# A ranked series of nanobody variants against a YcnI-like protein

The starting design was a nanobody modelled across the strands of a YcnI-like domain-containing protein from Lichtheimiaceae. All structures and outcomes here were computed, and none came from an experiment.

Target sequence: MVSTTRRTGSLFALLGFMALATEAHVTFTTDETLPGVQLNTSLAVGHGCDGSPTVSLAVSVPENVTTVEPQEIPGWNLTLTHRNGNSGPISNFTWVGGPLDPASYQAFGVLIDVPNVDVSQNNVTLYFPTVQSCQNGTNQWVFQGAEADAEAANQDPAPALIITSTPKNASEESGHGNDHASGDDQSGAQQLFGLSAALVASAFGAAYQFLL

Starting nanobody, numbered sequentially rather than by an antibody scheme: QVQLVESGGGSVQAGGSLRLSCAASGRVDIISFIAWFRQAPGKERENVAVITWDSGTTYYAESVKGRFTISRDNAKNTVYLQMNSLKPEDTAVYYCAAQRHYGKKSPDEDLGLYWGQGTQVTVSS

In silico complex, binder last:
Amino acid sequence: MVSTTRRTGSLFALLGFMALATEAHVTFTTDETLPGVQLNTSLAVGHGCDGSPTVSLAVSVPENVTTVEPQEIPGWNLTLTHRNGNSGPISNFTWVGGPLDPASYQAFGVLIDVPNVDVSQNNVTLYFPTVQSCQNGTNQWVFQGAEADAEAANQDPAPALIITSTPKNASEESGHGNDHASGDDQSGAQQLFGLSAALVASAFGAAYQFLL
Amino acid sequence: QVQLVESGGGSVQAGGSLRLSCAASGRVDIISFIAWFRQAPGKERENVAVITWDSGTTYYAESVKGRFTISRDNAKNTVYLQMNSLKPEDTAVYYCAAQRHYGKKSPDEDLGLYWGQGTQVTVSS
Repeated sequence: MVSTTRRTGSLFALLGFMALATEAHVTFTTDETLPGVQLNTSLAVGHGCDGSPTVSLAVSVPENVTTVEPQEIPGWNLTLTHRNGNSGPISNFTWVGGPLDPASYQAFGVLIDVPNVDVSQNNVTLYFPTVQSCQNGTNQWVFQGAEADAEAANQDPAPALIITSTPKNASEESGHGNDHASGDDQSGAQQLFGLSAALVASAFGAAYQFLL
Repeated sequence: QVQLVESGGGSVQAGGSLRLSCAASGRVDIISFIAWFRQAPGKERENVAVITWDSGTTYYAESVKGRFTISRDNAKNTVYLQMNSLKPEDTAVYYCAAQRHYGKKSPDEDLGLYWGQGTQVTVSS
């Protein structure tokens, strides 16, 4: 691998107060992946809709993703919609429930079979348009394109997966430099993933603090 | 656009039953599922039950499993919530809500939940 995206933000918590959770967007906790693998990731959700608690997260699956396995989450009902009636691939899945307090984050886990597309010349980006419904109000994370273009259009970007031959990864051993070496074990494959978004504590009231 | 009208609320004694209706009209072809929510005084609105529009698959909150049944009459575009063995804790305003399919060919309409106006259920001890 020759290039990594490195965060140059200060890793020095001067007072030990590190709140990297500045992202209001719904994003994948692991957002870069190899083609042709099963990716274990989550959609990180927080902030509600202008302070209103989240009660629904509806996700559209792009047509070239044939298999997803969204996880059951305590306190949420998982609803699936299939293409071509009840026998096709999942086209949409929705968690309905909560409510999720706007001051809290929740990771909504999903296994995604990443299509085996050719990335030898360019990366391929998949978009999963996501509608966050709150008791009052809605955030529509549905703009499909680069985040800078979403900002220029005054729209909210869809969660995106980047399919690449060189996904961001902390070193496979501890013994790291300034890259995001503290692996998050979401992958389960003992690979350290690059940090891209805040991790969300589960609804258990978190006996653990999630790193980054 | 989808419009939802709830009906069937009222007062009953504990142990009684009520049947709520949620009549959908307008662009019902874009509905993915209908959900019932409830909001008791001083509490947050919570999901009670869900039914998928096309397949009729049902989901229930743990607090109502075995007592409430959600069902659908496709000919009337109406979803029902049969509430049996009612408890004072079931007292709330009940709302139906519809989630639309994102992938249906709709212009830049609101993609969030479409809410009804609510119907009051009161269960007295």

CDR1 and CDR2 lay over target Thr79 and Val96, while CDR3 reached from target Thr81 across to Ser133 and Gln140. The framework also took part, meeting target Val55, Asn77 and Gln135. Each candidate was made from, and compared with, the best design so far, called the template.

## Valine 50 to tyrosine

Mutating valine 50 to tyrosine in CDR2 sharply decreased predicted affinity. Val50 had rested against target Val96, and the candidate could not be placed reliably. A large aromatic ring probably did not fit the space available.

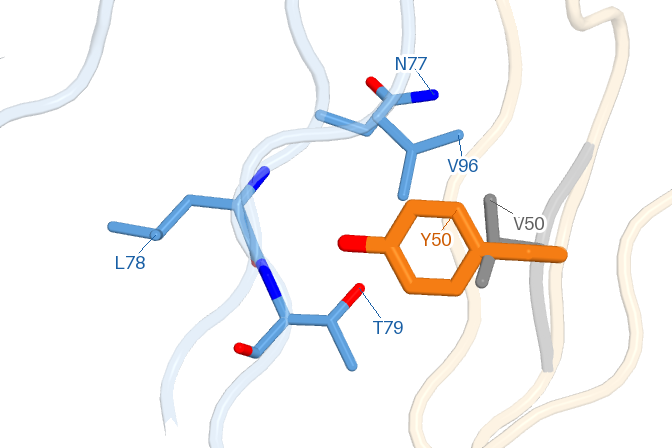
Valine 50 (gray) to tyrosine (orange), overlaid on the template's pose, with target Asn77, Thr79 and Val96 in blue. Only one of the repeated predictions is pictured each time, with dashes for its possible hydrogen bonds; the text counts only contacts that most of the models share.

## Glutamate 109 to threonine

With glutamate 109 changed to threonine in CDR3, the candidate ranked far worse. Glu109 had only grazed target Gln140, and no dependable pose emerged afterward. So faint a contact did not explain the loss.

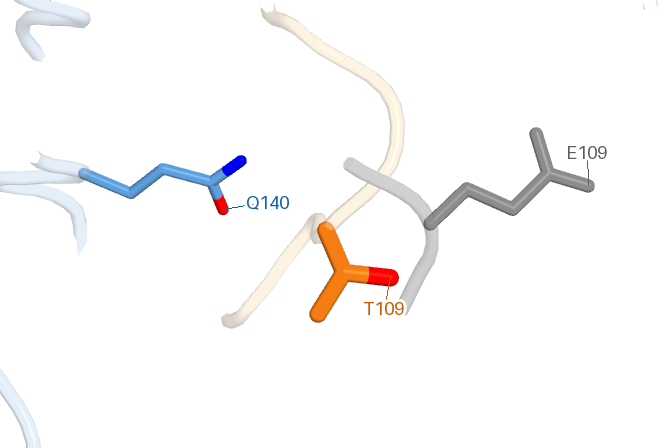
Glutamate 109 to threonine, beside target Gln140.

## Glutamine 99 to methionine

Changing glutamine 99 to methionine gave a much poorer predicted binder. This CDR3 residue had lightly touched target Ser56, Ala58 and Ser133, and the mutant's placement was uncertain. A polar amide may have suited the nearby serines, or supported the loop, better than methionine could.

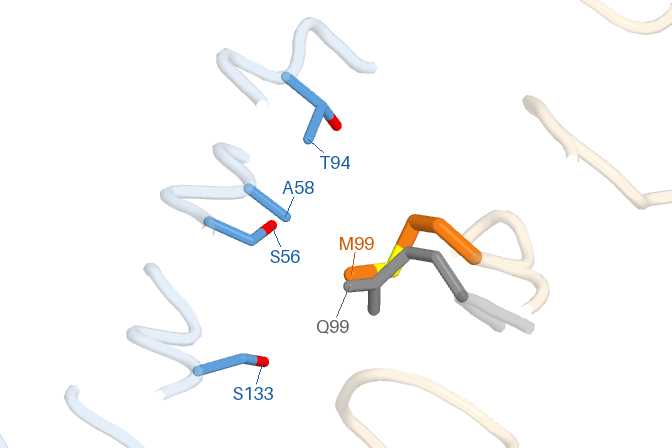
Glutamine 99 to methionine, near target Ser56, Ala58 and Ser133.

## Threonine 52 to isoleucine and leucine 113 to methionine

Threonine 52 to isoleucine in CDR2 and leucine 113 to methionine in CDR3 together decreased predicted affinity. Thr52 had lain against target Thr79, while Leu113 had covered target Ser56 and Ser133, with a backbone hydrogen bond to the latter. The new contacts were unresolved, and neither mutation could be blamed alone.

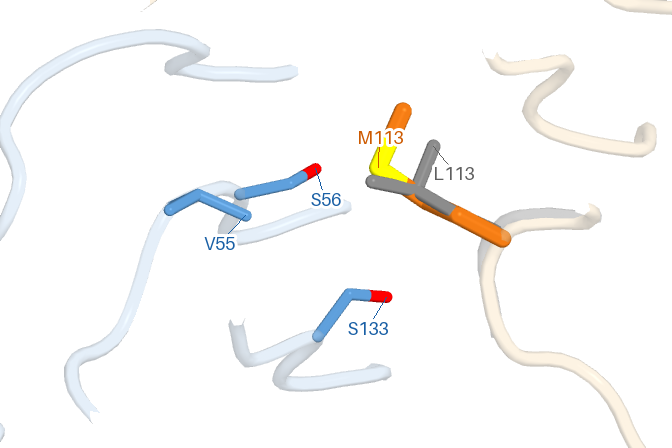
Leucine 113 to methionine, with target Val55, Ser56 and Ser133.

## Aspartate 110 to histidine and leucine 113 to serine

Two CDR3 mutations, aspartate 110 to histidine and leucine 113 to serine, were predicted to destabilize the complex severely. Asp110 had merely brushed target Thr138 and Gln140. Small, polar serine may have given up leucine's packing against target Ser56 and Ser133, but the pose was unreliable and the two effects inseparable.

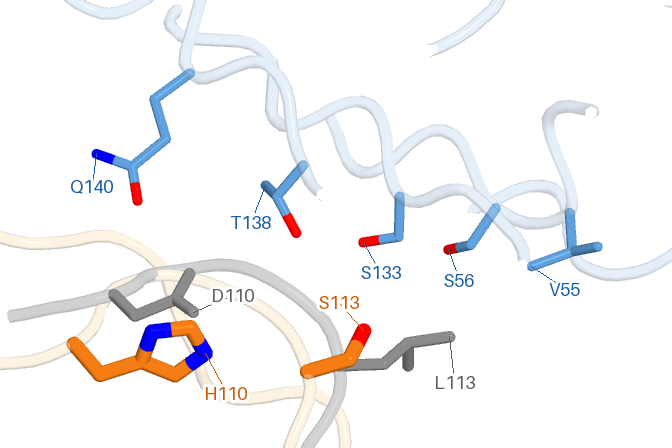
Aspartate 110 to histidine and leucine 113 to serine, overlaid on the template's pose near target Ser56, Ser133, Thr138 and Gln140.

## Threonine 52 to leucine and leucine 111 to methionine

The candidate combining threonine 52 to leucine with leucine 111 to methionine ranked far worse. Thr52 had met target Thr79, and Leu111 in CDR3 had met target Val131, Gln140 and Val142. No trustworthy arrangement replaced these contacts. Both larger, nonpolar replacements for Thr52 thus accompanied losses, suggesting a preference for something small or polar, though neither was tested alone.

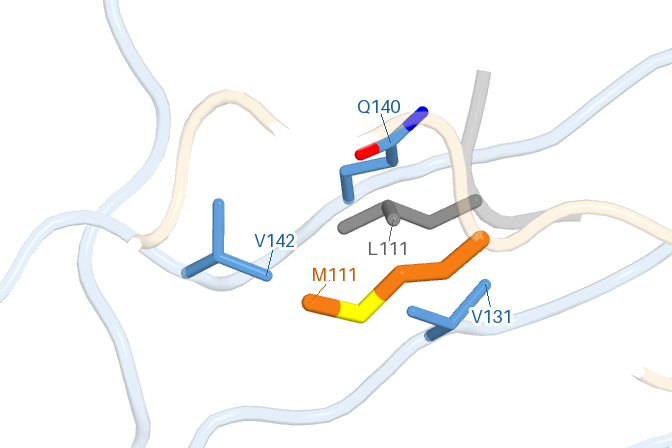
Leucine 111 to methionine, with target Val131, Gln140 and Val142.

## Tyrosine 102 to lysine

Predicted affinity fell steeply on mutating tyrosine 102 to lysine in CDR3. The ring had leaned on target Ser60, Pro129 and Val142, whereas the candidate found no convincing position. Lysine's charge was probably ill suited to this largely nonpolar patch.

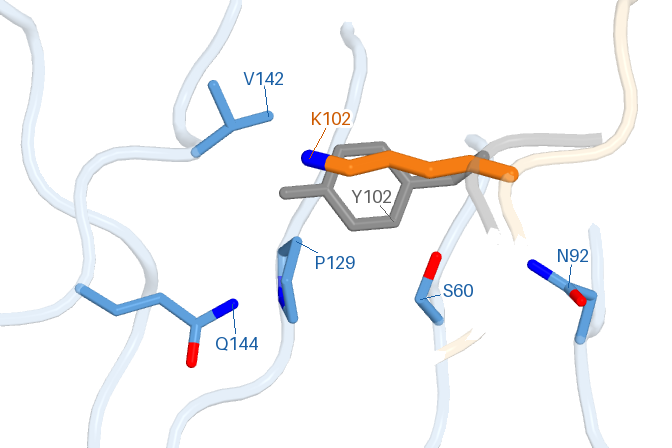
Tyrosine 102 to lysine, overlaid on the template's pose near target Ser60, Pro129 and Val142.

## Phenylalanine 33 to histidine and glutamate 109 to aspartate

Pairing phenylalanine 33 to histidine with glutamate 109 to aspartate produced a much poorer predicted binder. Phe33 in CDR1 had spanned target Thr79, Thr94 and Val96, and the new pose was doubtful. A smaller, more polar ring may have covered their methyl groups less well, although shortening Glu109 could also have mattered.

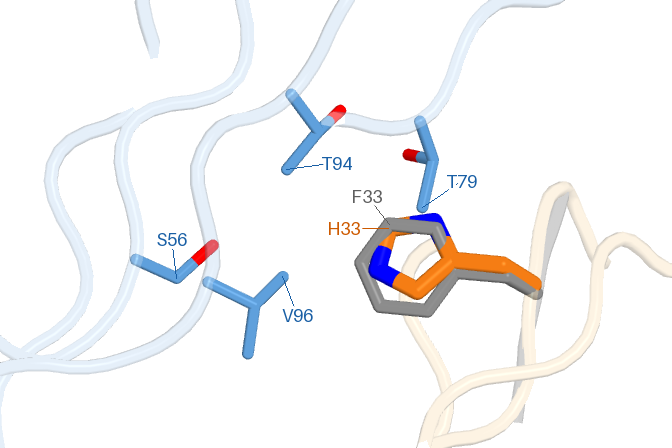
Phenylalanine 33 to histidine, with target Thr79, Thr94 and Val96.

## Serine 32 to aspartate

Mutating serine 32 to aspartate in CDR1 greatly increased predicted affinity, and this candidate became the template. Both residues formed a hydrogen bond with target Thr81, while neighboring binder Phe33 lost its packing against target Thr79. A charged carboxylate may have accepted a stronger bond than serine's hydroxyl, though the contacts alone did not account for so large a gain.

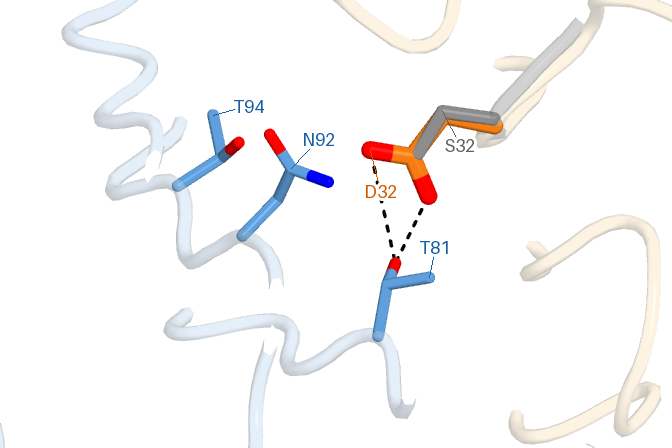
Serine 32 to aspartate, with target Thr81, Asn92 and Thr94.

## Tyrosine 102 to leucine

Changing tyrosine 102 to leucine gave a better predicted binder and was carried forward. Leucine kept the contact with target Ser60 but exchanged the loop residues Pro129 and Val142 for Ala58, Val59 and Val131 on the strands. A compact, nonpolar side chain seemed to settle onto this surface better than either tyrosine or charged lysine.

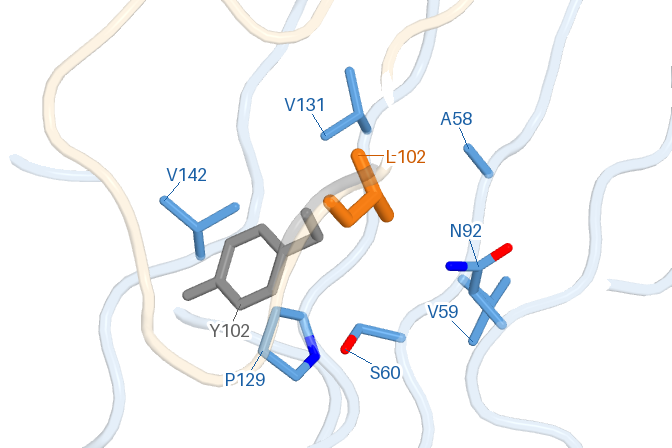
Tyrosine 102 to leucine, with target Ala58, Val59, Ser60, Pro129, Val131 and Val142.

## Glutamate 109 to leucine

The mutation of glutamate 109 to leucine left predicted affinity about the same and was not kept. In this template Glu109 made a backbone hydrogen bond to target Gln140, which leucine only skimmed. Binder His101 gained packing against target Thr81, perhaps in compensation. Why threonine had fared so much worse on the earlier template remained unclear.

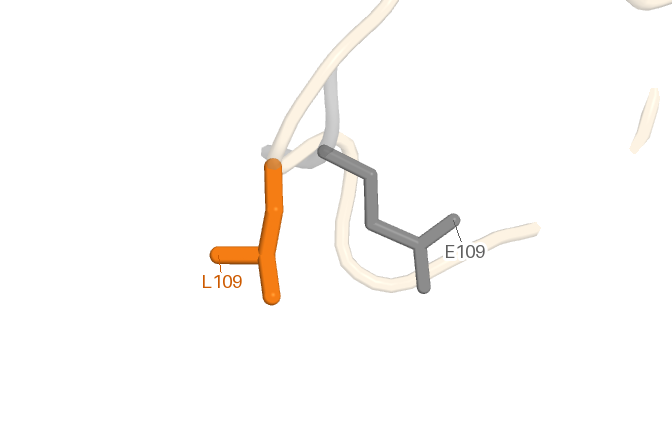
Glutamate 109 to leucine, with no target residue close enough to show.

## Arginine 100 to proline and histidine 101 to aspartate

Arginine 100 to proline and histidine 101 to aspartate were jointly predicted to stabilize the complex, and both CDR3 mutations entered the template. Position 100 made no lasting target contact before or after. His101 had scarcely reached target Thr81 and Asn92, whereas Asp101 formed a hydrogen bond with Asn92. That bond, a loop stiffened by proline, or both could have been responsible.

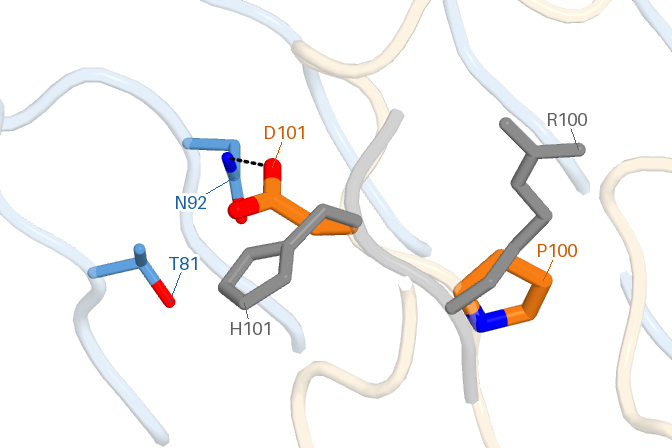
Arginine 100 to proline and histidine 101 to aspartate, near target Thr81 and Asn92.

## Leucine 111 to glycine

With leucine 111 changed to glycine, the candidate ranked about level, so the template stayed. Packing against target Val131 and Gln140 disappeared, as did that of binder Tyr59 against target Leu78. The backbone hydrogen bond to Gln140 survived, suggesting that the main chain mattered more here than the side chain.

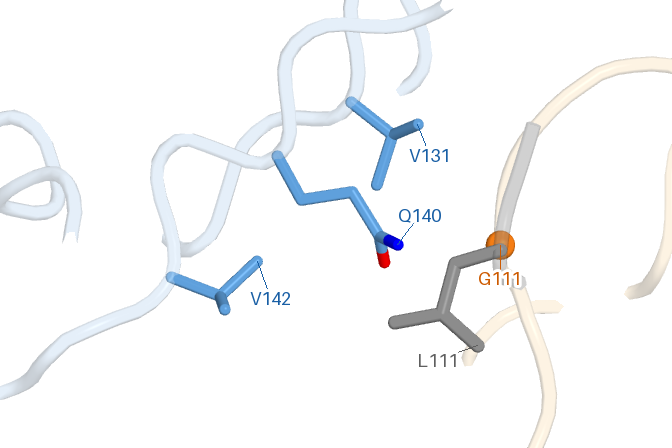
Leucine 111 to glycine, with target Val131, Gln140 and Val142.

## Phenylalanine 33 to glycine

Mutating phenylalanine 33 to glycine was predicted to destabilize the complex greatly. In this template the ring again covered target Thr79, Thr94 and Val96, but glycine held no steady contact. Binder Leu111 also lost its backbone hydrogen bond to target Gln140, so the ring may have helped seat the whole nanobody.

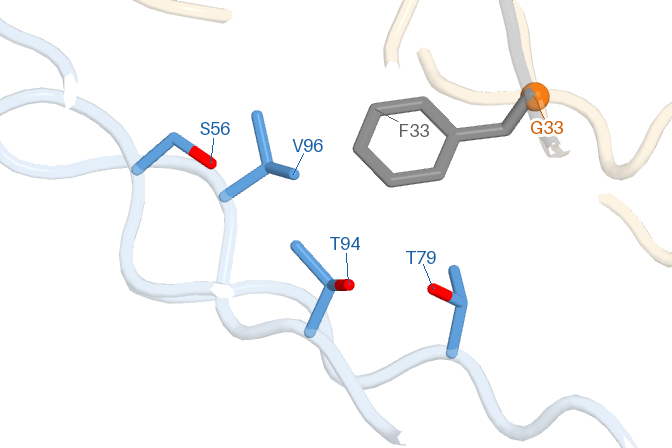
Phenylalanine 33 to glycine, with target Thr79, Thr94 and Val96.

## Serine 55 to asparagine

Predicted affinity was essentially unchanged by serine 55 to asparagine in CDR2, which was not retained. A glancing contact with target Asn86 became packing and a hydrogen bond. A polar bond to this loop may simply have replaced comparable bonds to water.

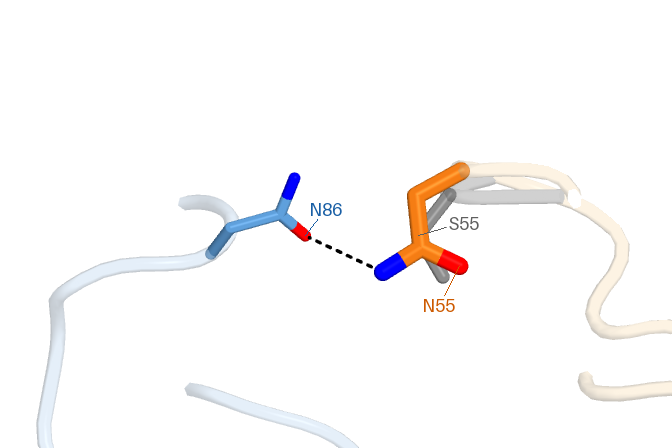
Serine 55 to asparagine, beside target Asn86.

## Leucine 111 to tyrosine

Changing leucine 111 to tyrosine yielded a comparable predicted binder, leaving the template in place. Tyrosine kept the contact with target Val131 and the backbone bond to Gln140, but no longer packed against Gln140. Elsewhere, binder Gln99 gained a hydrogen bond to target Ser56, and binder Leu102 reached target Asn92, without net benefit. As with glycine, side-chain size appeared to matter little.

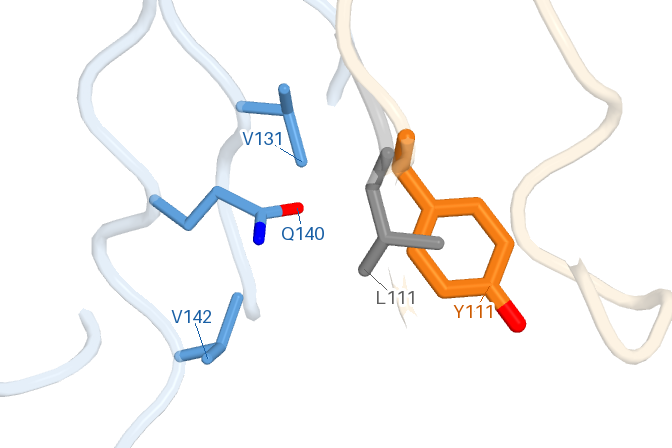
Leucine 111 to tyrosine, with target Val131, Gln140 and Val142.

## The resulting design and the target's preferences

The best design carried serine 32 to aspartate, arginine 100 to proline, histidine 101 to aspartate and tyrosine 102 to leucine. It ranked far better than the start, with a confidently predicted interface.

Final sequence: QVQLVESGGGSVQAGGSLRLSCAASGRVDIIDFIAWFRQAPGKERENVAVITWDSGTTYYAESVKGRFTISRDNAKNTVYLQMNSLKPEDTAVYYCAAQPDLGKKSPDEDLGLYWGQGTQVTVSS

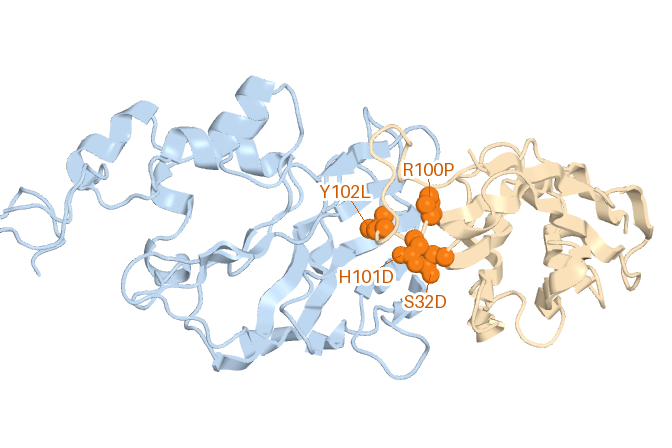
The final complex, with the target pale blue, the binder pale orange and side chains differing from the start as orange spheres.

The predictions favored nonpolar cover for the target's strands: aromatic Phe33 over Thr79, Thr94 and Val96, small Val50 against Val96, and aliphatic Leu102 on Ala58, Val59, Ser60 and Val131. They also favored short hydrogen-bond acceptors, with Asp32 facing target Thr81 and Asp101, tested only alongside Pro100, facing target Asn92. Binder Phe37, Arg45, Asn47 and Tyr59 made contacts in both the starting and final designs but were never varied.

Binder position 111 accepted glycine or tyrosine with its backbone bond intact, and extra contact from position 55 added no evident benefit. The predictions argued against tyrosine at 50, lysine at 102, methionine at 99, threonine at 109 and removing the ring at 33. On the weaker evidence of paired mutations, they also favored keeping Thr52 and Leu113.